Side-chain changes in an antibody Fv designed against a YdhG-like protein

The target was a YdhG-like domain-containing protein from Pseudomonadota: MNEQLEKLLEDIGFMSPSLLEIVQGVRQTVKATAAVSLLDISETVKYGGILFSAKSAFGGVFAYKQHVSLEFSLGANFSDPHKVLEGSGKFRRHIKLTSTDDIAAKHVAEYITQALHQADK

The starting Fv, numbered sequentially along each chain, was: VH: QVQLVQSGAEVKKPGASVKVSCKASGYTFTFYAMNWVRQAPRQGLEWMGMIYPYDDYTRYAQKFKDRVTMTRDTSTSTVYMELSSLRSEDTAVYYCARLGGLNGGHVYIDYWGQGTLVTVSS VL: DIVMTQTPLSLSVTPGQPASISCRSSESVKDDDDIDFLYWYLHKPGQPPQLLIYLASNLYSGVPDRFSGSGSGTDFTLKISRVEAEDVGVYYCMQLAHKQITFGGGTKVEIK

Modelled complex:
């Protein structure tokens, strides 16, 4: 874990231990999903959040005052059977998370799977 | 309500091949890797490999990689394991097993098929 | 490949007494975030294996709390605080690190 990422996580935890738990749960979901797909992923600290990349960038996780946003650069192209994608832009979508339970309840791993496979094209 | 239902028992001669099926239900088939694990009589559990149905990616244990082929049919939510050049030591119960969890990083094999006995005898 | 070594090979336990099973891996099963990818399964004859403990110490849903897991890196322990008749079977540790799956050799638990 690099020093920029460690500092960002400390800053989030100082602001809100519960938001830090959500951010960490999202990071762990990305790592597990990438591992199953045998993809190496990288994390880059930018814009106050964490950007995720495989061969190309596919999204990021951002802690706001009352929630965590998981952003997908090309989320408009995803299958959304659980109706958890938000946003009205041409390409970008996000999932809003207010607790660690939301990660499973909103099926986050399924959307990360779609993001990883699209980023690998 | 996740279920993994495997094809029935088979008897084969040395040198033949066997193809075992595993039909999945109760979850989104393409999002979870499927493992194959076997147990020979009086032996432990042995991982053979896995298939990721989303893109047909496979990874095989070194011991089996020249003899095993794993495939899937997304229209029937079924994975297949084919083992060729059978030997008597391939007599075993063969299991399919789902690699589940993922959300929150909780990765584990959670659901197993009922097992398929393959007997190799001359 | 990672080698997983279990001890003892078998246990014969009086009902209600504790049991302890050791698992040692030839390489660390820990990831960059200090998570141990170590698992415990119970395999009863005529049934598929069932998950007991995941990520070294987490109790899987529906598993009784008389089961507990501990350890880190290369050395792990499964404990059963009070063995019951339904706990008879072969216990396996398993690792999911290094993009391959390896089981330990198994520990048979019997009621005395």
């Amino acid at each position: 874990m690099n020093e920029q990422l460690e500092k960002l996580l400390e800053d989030i935890g100082f602001m809100s231990p519960s938001l830090l738990e959500i951010v960490q749960g999202v990071r762990q979901t990305v790592k597990a999903t990438a591992a199953v797909s045998l993809l190496d992923i990288s994390e880059t600290v930018k814009y106050g959040g964490i950007l995720f990349s495989a061969k190309s960038a596919f999204g990021g996780v951002f802690a706001y005052k009352q929630h965590v946003s998981l952003e997908f650069s090309l989320g408009a192209n995803f299958s959304d059977p659980h109706k958890v994608l938000e946003g009205s832009g041409k390409f970008r979508r996000h999932i809003k998370l207010t607790s660690t339970d939301d990660i499973a309840a909103k099926h986050v791993a399924e959307y990360i799977t779609q993001a990883l496979h699209q980023a690998d094209k | 309500q996740v279920q993994l239902v495997q094809s029935g028992a088979e008897v084969k001669k040395p040198g033949a091949s066997v193809k075992v099926s595993c039909k999945a239900s109760g979850y989104t088939f393409t999002f979870y890797a499927m493992n194959w694990v076997r147990q020979a009589p009086r032996q432990g559990l042995e991982w053979m490999g896995m298939i990721y149905p989303y893109d047909d990616y496979t990874r095989y244990a070194q011991k089996f990689k020249d003899r095993v082929t794993m495939t899937r049919d997304t229209s029937t939510s079924t994975v297949y394991m084919e083992l060729s050049s059978l030997r008597s030591e391939d007599t075993a119960v063969y299991y399919c097993a789902r690699l589940g969890g993922l959300n929150g990083g909780h990765v584990y094999i959670d659901y197993w098929g009922q097992g398929t006995l393959v007997t190799v005898s001359s | 490949d990672i080698v997983m070594t279990q001890t003892p090979l078998s246990l014969s336990v009086t009902p209600g007494q504790p049991a302890s099973i050791s698992c040692r891996s030839s390489e660390s099963v820990k990831d960059d975030d200090d998570i141990d990818f170590l698992y415990w399964y119970l395999h009863k004859p005529g049934q598929p294996p069932q998950l007991l403990i995941y990520l070294a110490s987490n109790l899987y849903s529906g598993v009784p709390d008389r089961f507990s897991g501990s350890g880190s890196g290369t050395d792990f322990t499964l404990k059963i605080s009070r063995v019951e008749a339904e706990d008879v079977g072969v216990y396996y540790c398993m690792q999911l690190a290094h993009k391959q799956i390896t089981f330990g050799g198994g520990t048979k638990v019997e009621i005395k």

Every structure and binding outcome described here was predicted by computation, and none was measured in an experiment.

In round 1, VH N103->W made predicted affinity fall steeply. The asparagine, in CDR-H3, had rested against target I103, A104 and A109 and hydrogen-bonded to the backbone of V108 and A109. With tryptophan, the Fv could not be placed reliably on the target. The large ring probably did not fit where a small polar group had approached the backbone, and the starting design was retained.

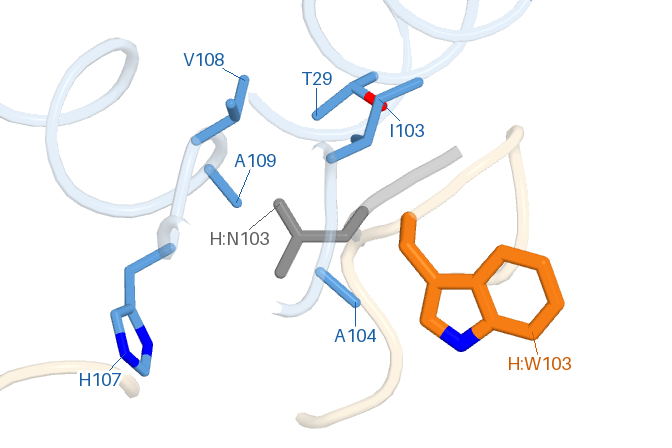
VH N103->W is shown near target I103, A104, V108 and A109, with the old side chain gray, the new one orange and target residues blue. Dashes in these pictures mark polar contacts in a single prediction; the description keeps to bonds found in a majority of the models.

Round 2 combined VH F31->L, VH L102->W and VL K99->W, and greatly underperformed in silico. VH F31 had lain against target E110, T113 and Q114, VH L102 against target A32 and A109, and VL K99 against target L38. No dependable binding arrangement emerged. Crowding by the tryptophans was plausible, but no single change could be blamed.

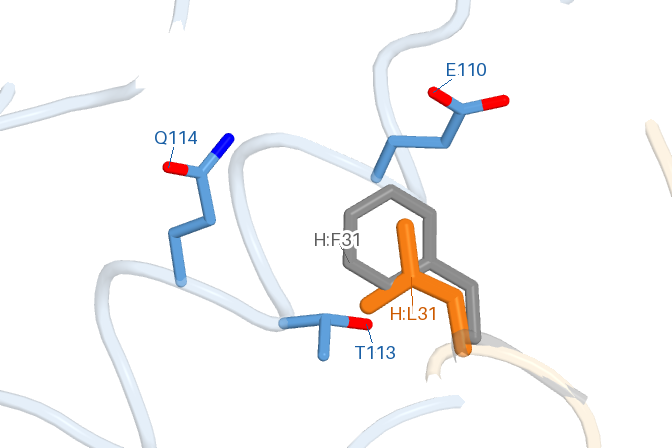
VH F31->L is shown near target E110, T113 and Q114, with the variant laid onto the earlier pose.

With VH Y54->H in round 3, the modelled interface improved. The CDR-H2 tyrosine had leaned on target T113 and H117, whereas histidine only grazed Q114. Nearby, VH Y57 left target L38 to meet H117 and hydrogen-bond to D120. VH V107 also gained target V36, while VH N103 lost its bond to target V108. The benefit seemed to come from these rearrangements more than from histidine's own contact. This became the best design so far.

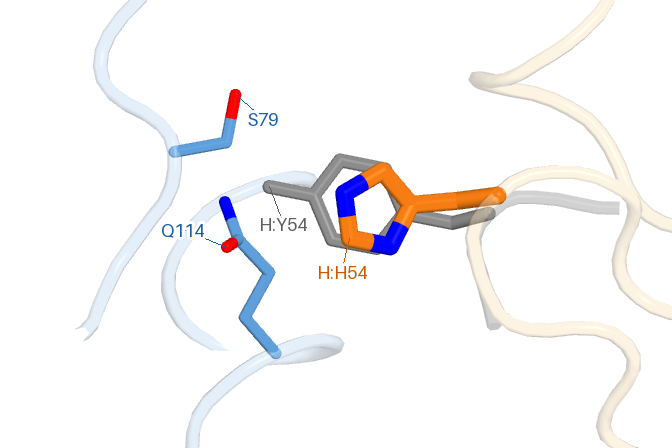
VH Y54->H is shown near target S79 and Q114, with the old binder laid onto the new pose.

Round 4 introduced VH L99->F, VH G104->P and VL D33->F, and predicted affinity rose. In CDR-H3, F99 kept leucine's contact with target V36, and P104 traded glycine's backbone hydrogen bond to target T29 for packing against Q28 and A32. In CDR-L1, D33 had formed salt bridges with target R27 and K31 but sat near the like-charged E43. Phenylalanine instead lay along R27, Q28 and K31, whose side chains offer nonpolar stems beneath their polar tips.

The Fv also shifted, bringing VH L102 from target A32 to T33, VL D31 to target K31 and VL L96 to target A35, while VH N103 left target I103 and A104. All three changes were carried forward, their separate contributions unknown.

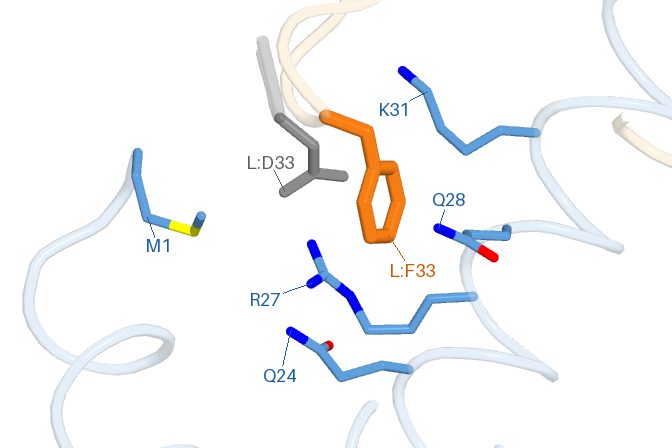
VL D33->F is shown with target R27, Q28 and K31.

Round 5, with VH D55->Q, VH V107->Y and VL K99->G, was computed to be strongly unfavorable. VH Q55 kept the hydrogen bond to target H117 and added one to the Q114 backbone, and VH Y107 covered target A32 and V36 as valine had. VL G99 gave up lysine's contact with target D40. Despite some gains elsewhere, VH L102 lost target T33 and V36, and VH F31 lost target E110. The larger tyrosine may have displaced its neighbors, but the contacts did not clearly explain so large a drop.

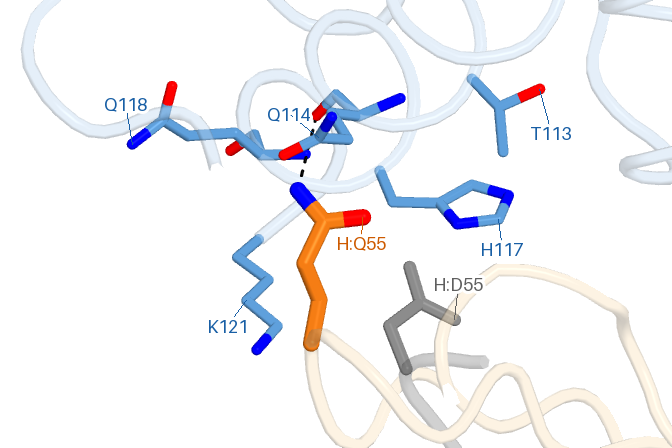
VH D55->Q is shown with target Q114, H117 and Q118.

In round 6, the pairing of VH N103->D and VL F37->Y outperformed the best design so far in silico. By then VH N103 only brushed target A32, and aspartate did the same. VL Y37, in CDR-L1, sat against target A35 just as phenylalanine had, and VL D31 lost target K31. These contacts offered no evident reason for the gain. Both changes were kept.

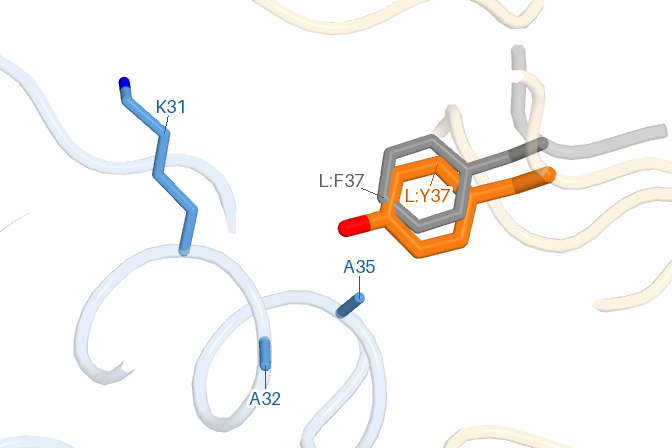
VL F37->Y is shown with target K31, A32 and A35.

Round 7 tried VH D55->R, VH R59->P and VH P104->I, and the modelled interface deteriorated severely. VH D55 had hydrogen-bonded to target H117, VH R59 had bonded to the backbone of target S37 and L38, and VH P104 had nestled against target Q28, T29 and A32. The variant gave no trustworthy complex. Proline cannot donate arginine's hydrogen bonds, though the charge reversal or the branched isoleucine could also have been responsible.

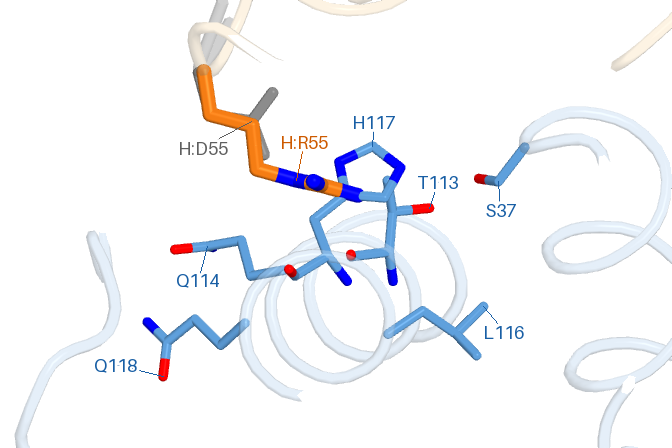
VH D55->R is shown near target Q114 and H117, with the variant laid onto the earlier pose.

After VH Y57->T, VH F99->W and VL F33->E in round 8, predicted affinity fell sharply. The short VH T57 still reached target H117 but lost tyrosine's packing and hydrogen bond with D120. VH W99 stayed on target V36. VL E33 formed salt bridges with target R27 and K31, yet put negative charge back beside E43. Further bridges, from VH R59 to target D120 and VL K99 to target D40, did not rescue the design, perhaps because exposed ion pairs often barely repay the cost of shedding water.

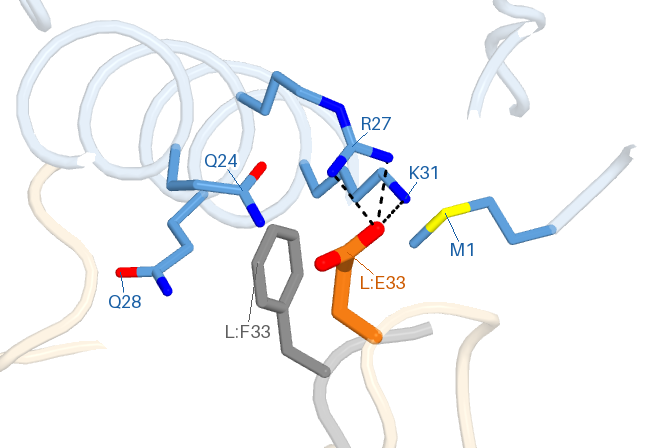
VL F33->E is shown with target R27, Q28 and K31.

Round 9 made the single change VL D32->Q, and predicted affinity held about level. This CDR-L1 aspartate had formed a salt bridge with target K31 while lying close to E43. Glutamine gave up both the attraction and the repulsion and hydrogen-bonded to E43, apparently an even exchange. The aspartate stayed.

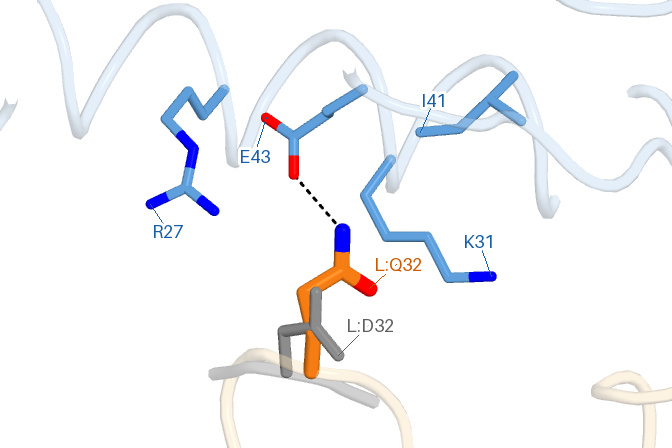
VL D32->Q is shown with target K31 and E43.

In round 10, the variant with VH F31->N, VH Y52->W and VH Y57->H underperformed in silico. In CDR-H1, F31 had touched target E110, but asparagine found no lasting partner. VH W52 kept target H117 and exchanged T113 for V36, while VH H57 preserved tyrosine's contacts with target H117 and D120. The same extra salt bridges to target D120 and D40 appeared as in round 8, and VH P104 lost target A32. Lost packing may have outweighed the gains, and the set was dropped.

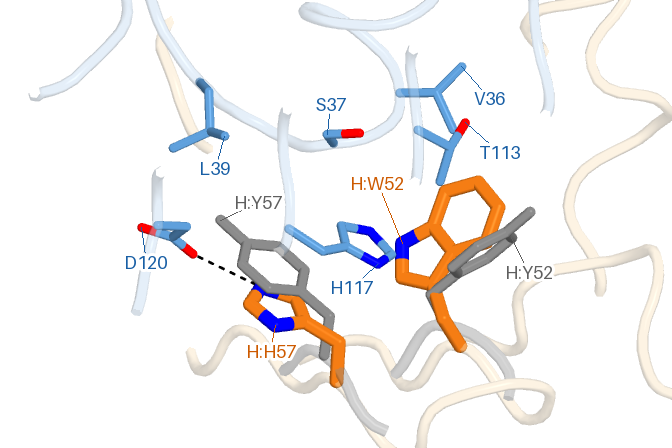
VH Y57->H and VH Y52->W are shown with target V36, T113, H117 and D120.

Round 11 paired VH G101->I with VL K99->G and was computed to be unfavorable. VH G101 had only skimmed target V36, whereas isoleucine settled against A32 and A109. However, VH L102 lost target V36 and A109, and VH P104 lost target A32, suggesting that the new side chain competed with its CDR-H3 neighbors for the same surface. VL G99 again lacked lysine's contact with target D40, so the cause remained uncertain.

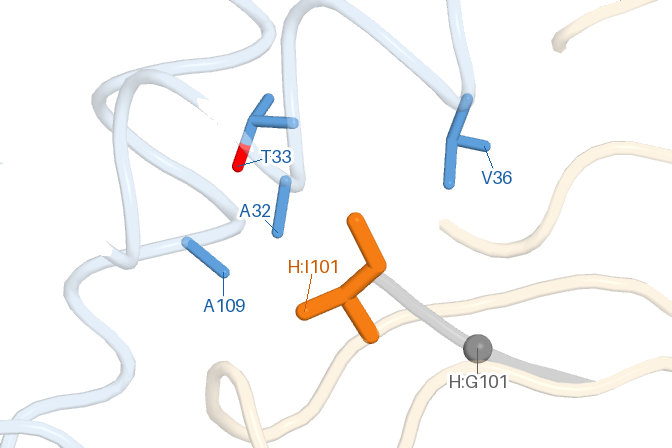
VH G101->I is shown with target A32, T33, V36 and A109.

With VH F99->L, VL F33->D and VL K99->G in round 12, the modelled interface deteriorated. VH L99 still met target V36, VL D33 replaced packing along target R27, Q28 and K31 with salt bridges to R27 and K31, and VL G99 left target D40 and scarcely reached L38. VH L102 also lost target V36. As in round 8, an acid at VL 33 accompanied a poorer prediction, though it was never tested alone. The round 6 design remained the best so far.

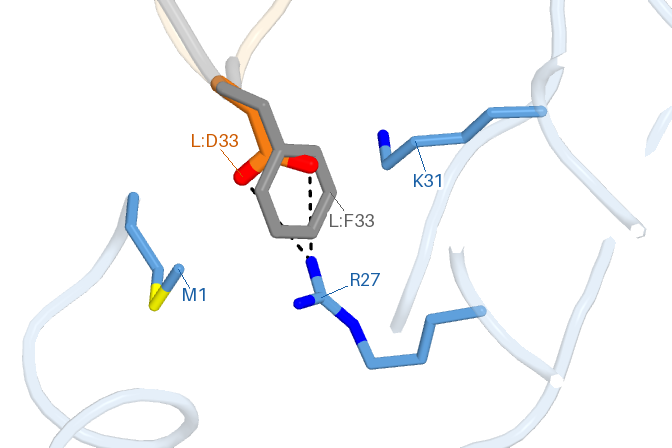
VL F33->D is shown near target R27 and K31, with the old binder laid onto the new pose.

Round 13 brought VH H54->Y, VL F33->L and VL K99->G, and was computed to be favorable. VH 54 stayed marginal, grazing target S79 instead of Q114. VL L33 covered target R27, Q28 and K31 as phenylalanine had, suggesting that an aromatic ring was unnecessary. In CDR-L3, G99 now hydrogen-bonded through its backbone to target D40, in place of lysine's packing. VH M50 gained target S37 and L38, and VH Y57 gained target S37, but both had done so in round 12 too. All three changes were kept. The glycine had appeared in three losing sets, a reminder that a group's outcome says little about each member.

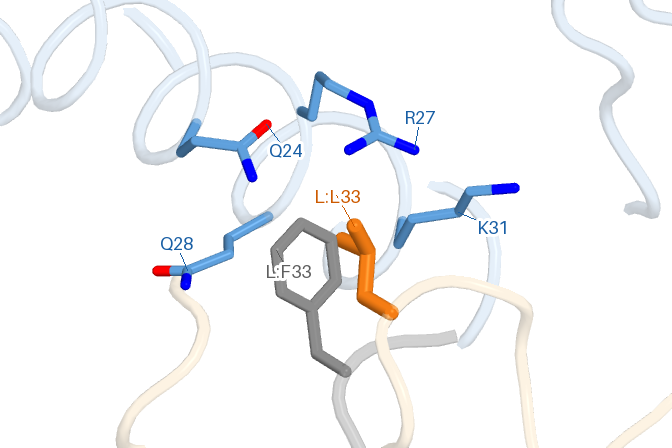
VL F33->L is shown with target R27, Q28 and K31.

In round 14, VH G105->N left predicted affinity essentially unchanged. Neither residue at this CDR-H3 position made a persistent contact with the target, which probably explained the indifference. Glycine was retained.

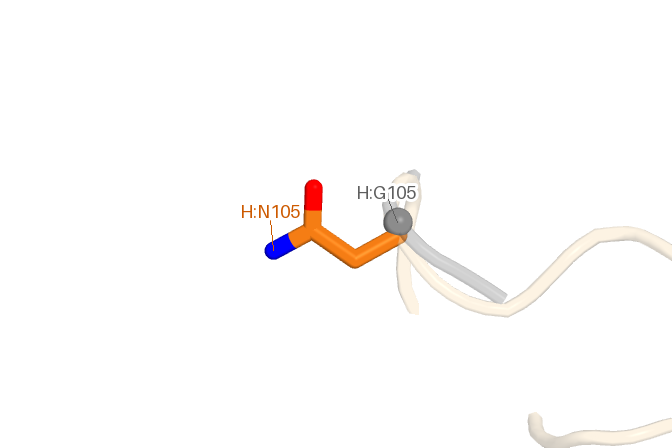
VH G105->N is shown with no target residue close enough to be drawn.

Round 15 tested VH F99->D, and predicted affinity fell a long way. Phenylalanine had pressed against target V36, which aspartate hardly reached. VH M50 lost target S37 and L38, and VH Y57 lost target S37. Leucine, phenylalanine and tryptophan had all maintained contact with this valine, so a short, charged side chain probably suited the nonpolar spot poorly. The change was discarded.

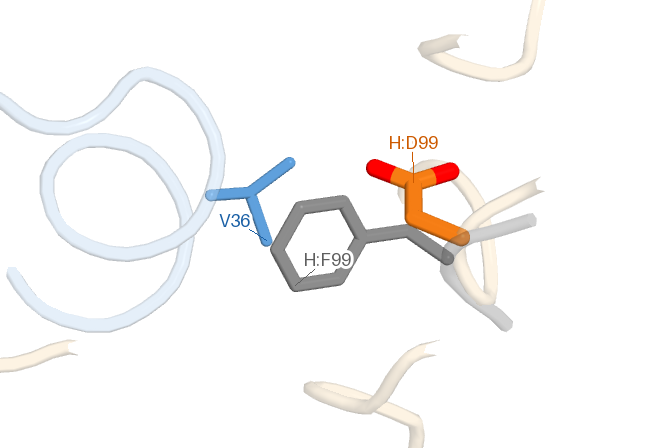
VH F99->D is shown with target V36.

The best design overall came from round 13 and far outperformed the start in silico. It carried VH L99->F, N103->D and G104->P, and VL D33->L, F37->Y and K99->G, and its interface was predicted with confidence.

Its sequence was: VH: QVQLVQSGAEVKKPGASVKVSCKASGYTFTFYAMNWVRQAPRQGLEWMGMIYPYDDYTRYAQKFKDRVTMTRDTSTSTVYMELSSLRSEDTAVYYCARFGGLDPGHVYIDYWGQGTLVTVSS VL: DIVMTQTPLSLSVTPGQPASISCRSSESVKDDLDIDYLYWYLHKPGQPPQLLIYLASNLYSGVPDRFSGSGSGTDFTLKISRVEAEDVGVYYCMQLAHGQITFGGGTKVEIK

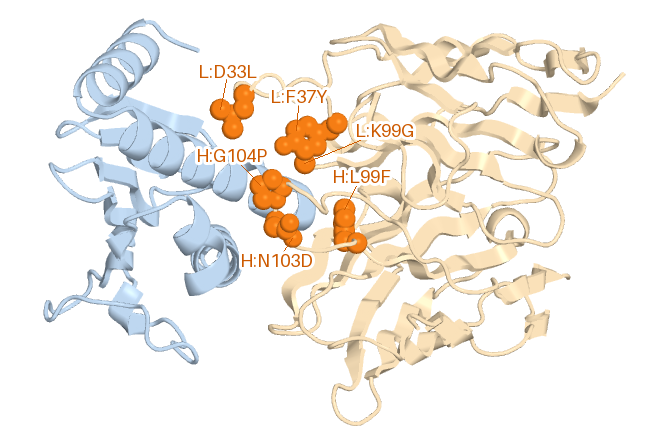
The whole final complex is shown with the target pale blue, the binder pale orange and side chains that differ from the start as orange spheres.

Taken together, the predictions favored largely nonpolar cover for the target helix from R27 to S37. That meant phenylalanine at VH 99 on target V36, supported by VH L102 and V107, proline at VH 104 on target Q28, T29 and A32, and VL Y37 and L96 on target A35. At VL 33, designs with leucine or phenylalanine along target R27 and K31 fared better than those with an acid, although other changes always came with them.

Around target H117 and D120, the favored designs kept the aromatic VH Y52 and Y57, with hydrogen bonds from VH D55 and Y57. Target L38 was held by VH W47, M50 and R59 and VL I101, and target D40 by the backbone of VL G99. The predictions argued most directly against aspartate at VH 99 and, in the starting pose, tryptophan at VH 103. More tentatively, they disfavored extra bulk at VH 101, 102 and 107, and giving up packing for salt bridges near target E43.